Mutating a minibinder against a turtle C-type lectin domain

The target is a C-type lectin domain-containing protein from Testudines, possibly one domain of it.

Target sequence: LITVTLFTSVRWPPESNLPHVSTSAPQIAKCPGACCPDGWVGYRGKCYYFSDAEGTWNSSQSFCSSFNASLAGIDTEKDLTFIMRYKGISEHWIGLKRVSDQSWQWVNSKQFNNLFPVRGKGDCVYLSDSFATSSWCHTQRYWICSKPDGMPREDVMPGG

Starting binder sequence: DSDEFLYKLILIGTGGNEEKAKEIFERYTKGGYFERALARRMKRYEVKSMEELKKLAQELAEEYPDDDFDPLDIAEEAMMKLKEQ

All structures here, and every judgment of whether binding rises, falls or holds, are computed rather than measured.

1. What would you expect the binder mutations R41->D/E76->H to do to binding? Prediction: Probably weaken it. In the parent, here the starting design, R41 forms a salt bridge with target E91, and E76 lies against target T139 and hydrogen-bonds to the Q140 backbone. The variant has no reliable placement. An aspartate could repel E91, but the mutations' effects cannot be separated. The parent stays.

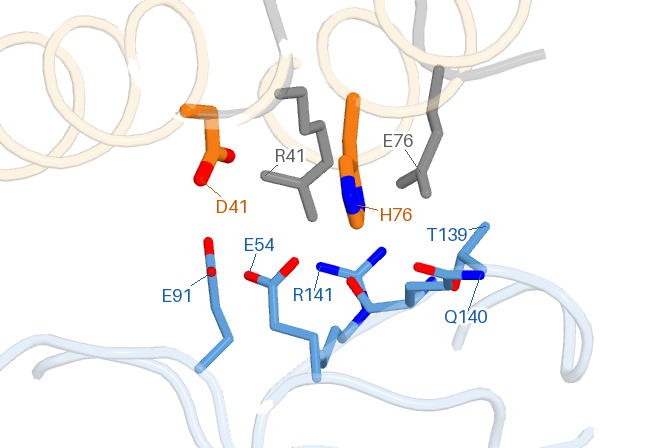
R41->D/E76->H with target E54, E91, T139, Q140 and R141; in close-ups, old side chains are gray, new ones orange and target residues blue. Dashes in these pictures mark polar contacts in a single prediction; some don't hold up in repeat predictions, and the text doesn't count them.

2. Does binding rise after M50->D/D67->E? Prediction: Yes, it rises. Neither position, in helix 4 and a loop respectively, keeps in contact with the target before or after, so direct contacts do not explain the gain. Elsewhere, binder R41 and D66 gain hydrogen bonds to the backbones of target Q140 and K121. This variant becomes the parent.

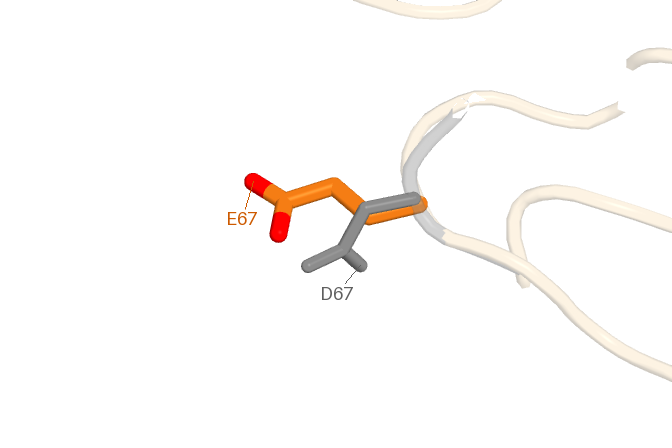
D67->E, with no target residue near enough to draw.

3. How should M80->K compare with the parent? Prediction: Binding is likely impaired. M80, in helix 5, rests against target H138, whereas the lysine only grazes it. Binder Y64 also loses contact with target W136, and R41 its bond to the Q140 backbone. Lysine may hold this edge less dependably in this parent, which is kept.

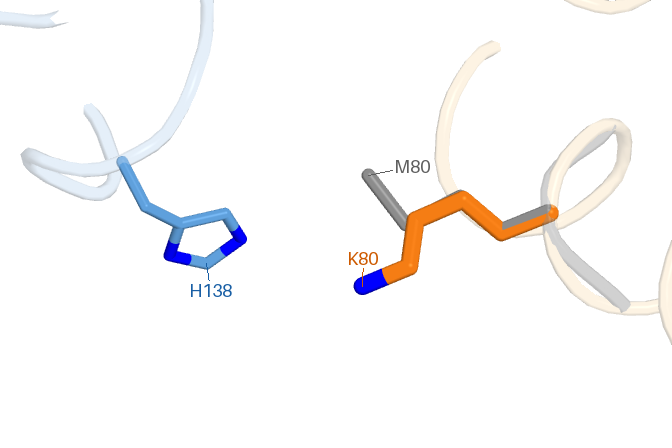
M80->K beside target H138.

4. Would P65->Y/E77->Y be a gain or a loss for binding? Prediction: A loss. Loop residue P65 only brushes target K121, and its replacement makes no lasting contact. In helix 5, Y77 still lies against target W136 but lacks the hydrogen bond from E77 to target H138. That missing bond is a plausible cause, though untested alone. Neither mutation is kept.

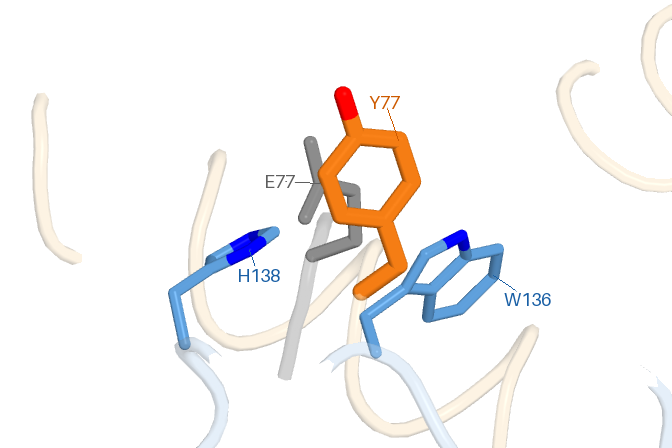
E77->Y with target W136 and H138.

5. Could you check whether R27->K/Y28->L gives the target a stronger partner? Prediction: No, a weaker one. Both original helix 2 residues touch target F131, and Y28 hydrogen-bonds to target Y126. K27 only skims target D129 and S130, L28 has no persistent contact, and the binder shifts. The smaller side chains probably cover this aromatic patch less well. The parent stands.

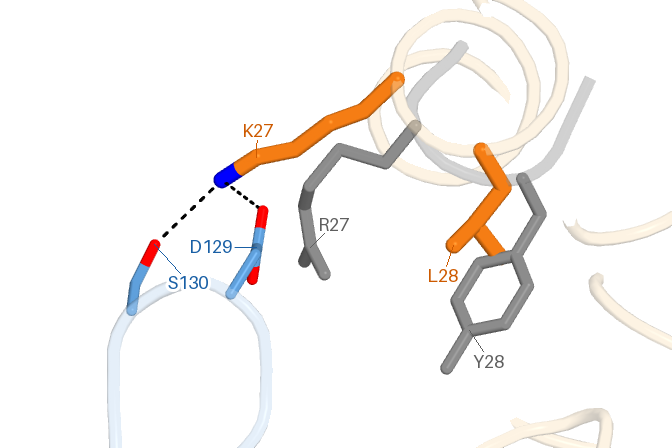
R27->K/Y28->L near target D129 and S130.

6. Suppose only improved binding is worth pursuing. Does K30->V/R44->Y qualify? Prediction: It doesn't; binding drops sharply. Loop residue K30 hardly reaches target D129, but R44, in helix 3, forms a salt bridge with target E54 and leans on Q140. The variant cannot be placed with confidence. Tyrosine lacks the charge for that bridge, making it the likelier culprit. The pair is discarded.

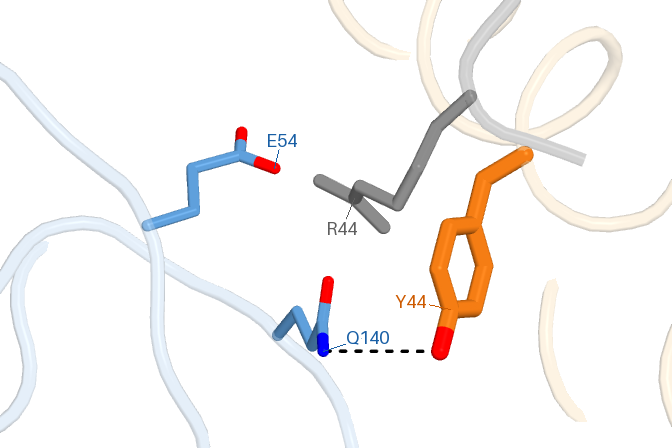
R44->Y with target E54 and Q140.

7. What would you expect R44->D to do to binding? Prediction: Probably weaken it greatly. The arginine that pairs with target E54 becomes a short side chain sharing E54's charge, and no convincing complex emerges. This single mutation shows that position 44 matters; together with the tyrosine variant, it suggests a need for a long, positive side chain. R44 stays.

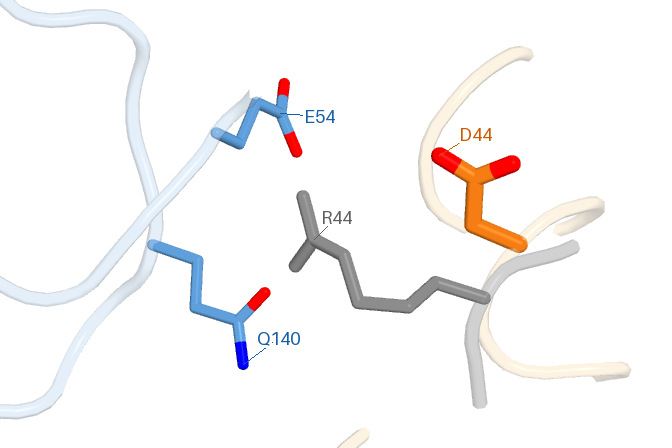
R44->D with target E54 and Q140.

8. Does binding rise after D73->H? Prediction: No, it falls steeply. D73, in helix 5, hydrogen-bonds to target S135 and the W136 backbone and forms a salt bridge with target R141. With histidine, the binder's position is uncertain. A bulkier ring without negative charge probably cannot fill this polar site. D73 is retained.

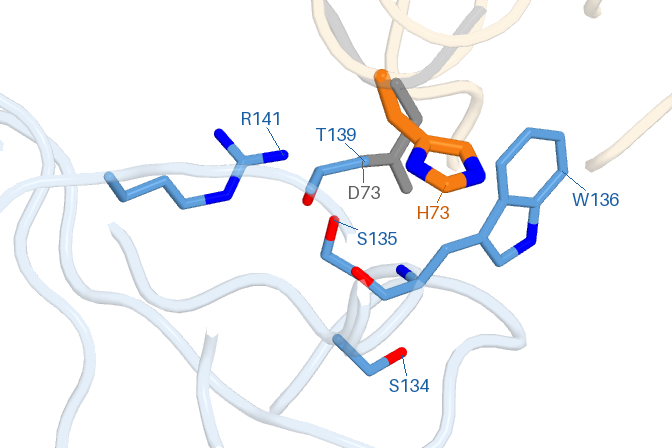
D73->H among target S134, S135, W136, T139 and R141.

9. How should K20->E compare with the parent? Prediction: Binding is likely much improved. K20, in helix 2, sits near the like charge of target R119, whereas E20 forms a salt bridge with it. Turning repulsion into attraction probably explains the gain. Binder I24 also settles against R119, although D66 lets go of target K121. This variant is the new parent.

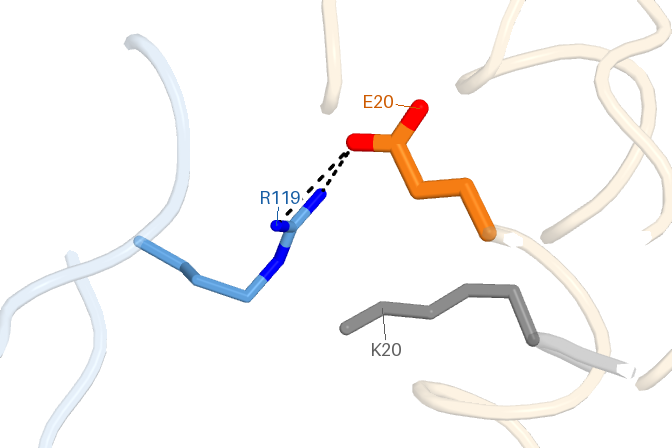
K20->E beside target R119.

10. Would R41->V be a gain or a loss for binding? Prediction: A large loss. R41, in helix 3, bridges to target E91 and hydrogen-bonds to the Q140 backbone. Valine's side chain can do neither, and the variant finds no dependable fit. Those bonds apparently outweigh any repulsion between R41 and nearby target R141. The parent is unchanged.

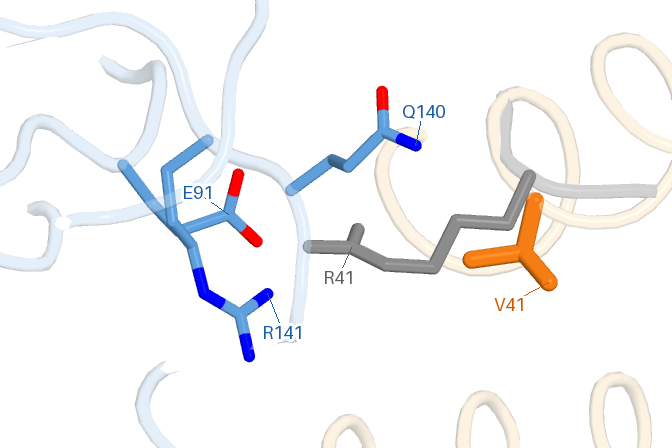
R41->V with target E91, Q140 and R141.

11. Could you check whether D68->L gives the target a stronger partner? Prediction: No, a far weaker one. In this parent, loop residue D68 forms a salt bridge with target R119 and a hydrogen bond to the G120 backbone. With leucine, the complex is poorly defined. A nonpolar side chain seems ill suited to this basic target loop, and D68 stays.

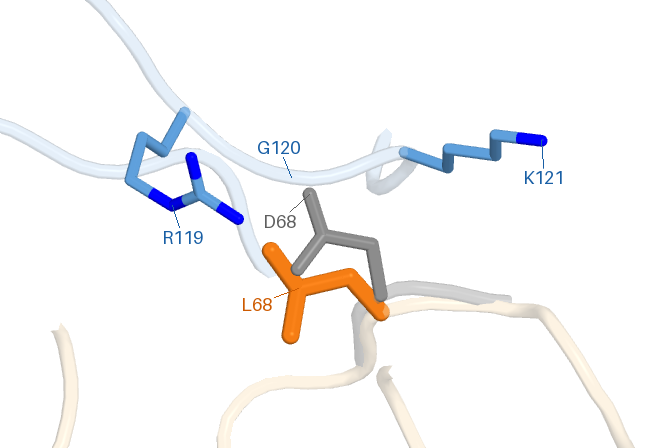
D68->L with target R119, G120 and K121.

12. If only improved binding counts, does M42->A/D70->Q qualify? Prediction: It qualifies; binding goes up. Position 42, in helix 3, has no regular target contact either way. Loop residue D70 bonds to target Y126 and R141, whereas Q70 lies against target F131. The binder shifts, and its Y33 gains contacts with target I89, S90 and the E91 backbone. The new seating may repay the lost bonds, but neither mutation can be credited alone. Both pass into the parent.

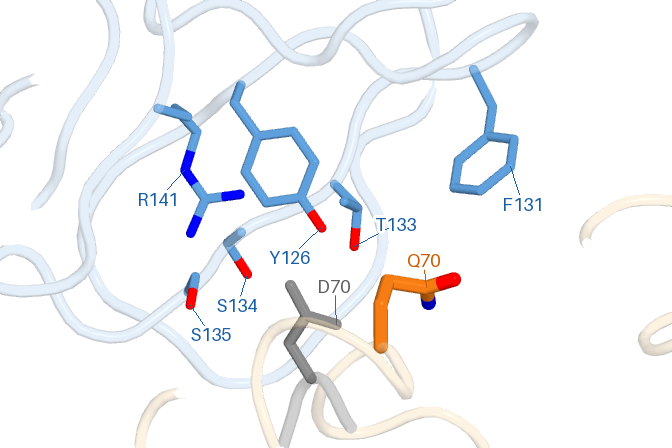
D70->Q with target Y126, F131, T133, S134, S135 and R141.

13. What would you expect D1->S/M80->K to do to binding? Prediction: Probably nothing much. Position 1 makes no sustained target contact as either residue. K80 now rests on target H138 as methionine does, unlike in variant 3. Lysine's cost may therefore depend on how the binder sits, although D1->S is a second difference. The parent is kept.

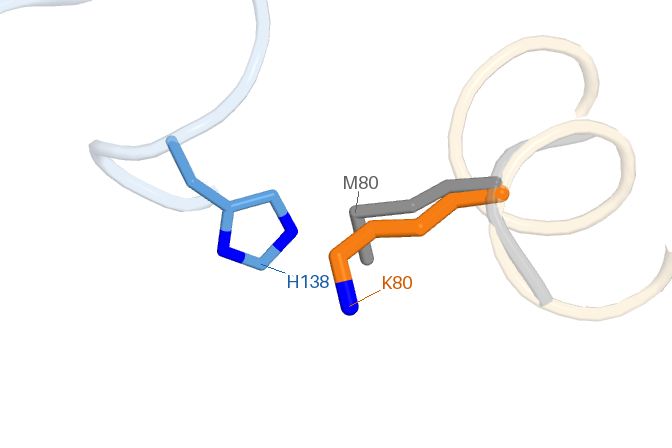
M80->K beside target H138.

14. Does binding rise after Y33->F/I74->M? Prediction: No, it falls a long way. Y33, in helix 3, contacts target I89, S90 and E91 and hydrogen-bonds to the E91 backbone, while I74, in helix 5, scarcely meets target W136. The variant has no trustworthy placement. Losing the tyrosine hydroxyl is a reasonable explanation, but the methionine may contribute. Both mutations are dropped.

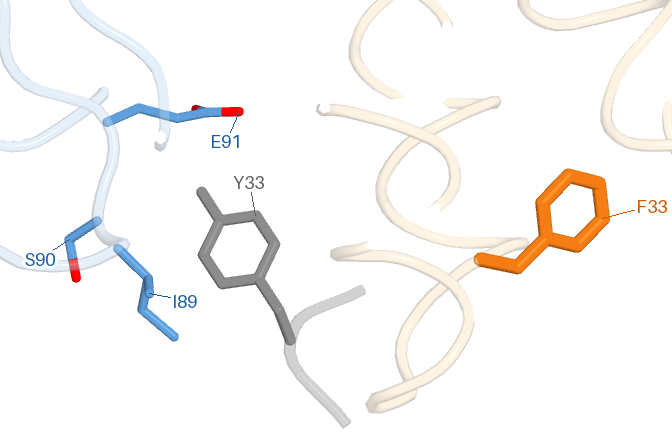
Y33->F with target I89, S90 and E91.

15. How should R36->M/Y64->L compare with the parent? Prediction: Binding is likely much impaired. R36, in helix 3, has no stable target contact in this parent, while loop residue Y64 lies against target W136. The variant's binding position is unresolved. Leucine may be a poor substitute for a ring against tryptophan, though a role for R36 is not excluded. The parent remains.

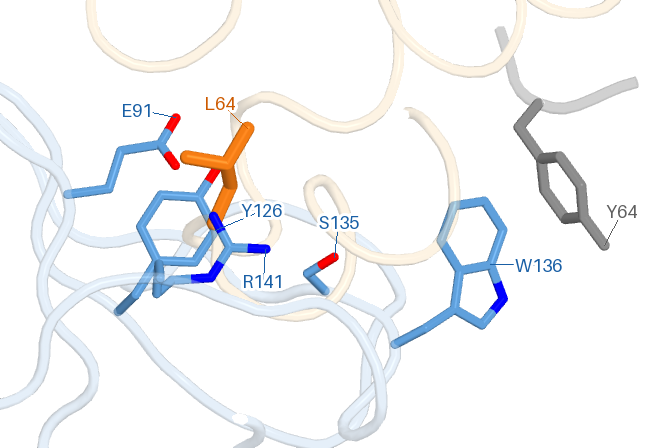
Y64->L with target E91, Y126, S135, W136 and R141.

16. Would R41->V/D73->S be a gain or a loss for binding? Prediction: A heavy loss. The pair removes the salt bridges from binder R41 to target E91 and from binder D73 to target R141. D73 also hydrogen-bonds to target Y126 and S135 in this parent. No credible complex results. R41->V was already very damaging alone, so the serine's share is unknown. Neither is carried forward.

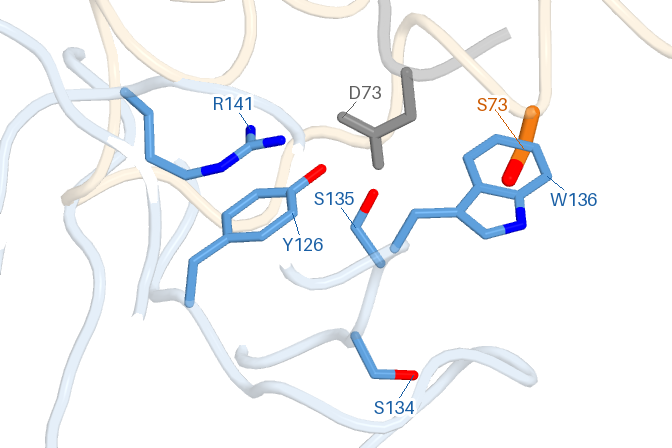
D73->S with target Y126, S134, S135, W136 and R141.

The best design is variant 12, carrying K20->E/M42->A/M50->D/D67->E/D70->Q. It has a confidently modelled interface and is predicted to bind far better than the start.

Final binder sequence: DSDEFLYKLILIGTGGNEEEAKEIFERYTKGGYFERALARRAKRYEVKSDEELKKLAQELAEEYPDEDFQPLDIAEEAMMKLKEQ

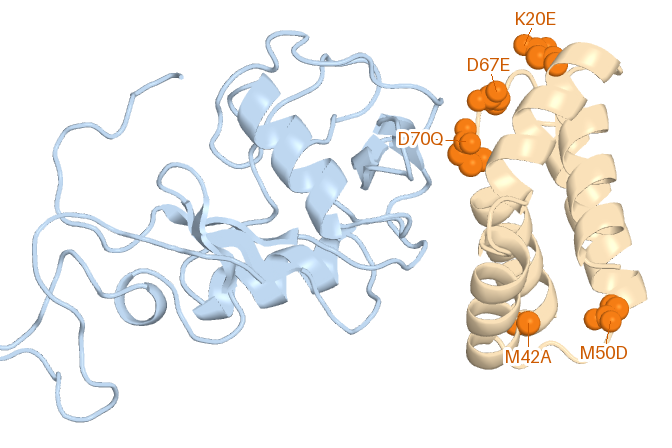
The whole final complex, with the target pale blue, the binder pale orange and side chains that differ from the start as orange spheres.

The predictions favor a binder that matches this target's charges patch by patch. Single mutations give the clearest support for arginines at binder positions 41 and 44, facing target E91 and E54, and aspartate at 73, facing target S135 and R141. They also favor acids at binder 20 and 68, toward the target loop from R119 to K121. In the final model, binder D68 pairs with K121 and E67 with R119, while the E20 bridge is no longer among the main contacts.

Paired mutations suggest, less firmly, keeping binder Y33 against the target's I89 to E91 loop, Y64 against target W136, E77 bonded to target H138, and R27 and Y28 in helix 2. At binder 80, methionine is the safer partner for H138. The predictions argue against removing or reversing the charges at 41, 44, 68 and 73, and against lysine at 20. Not every salt bridge needs preserving, however: the best design gives one up at position 70.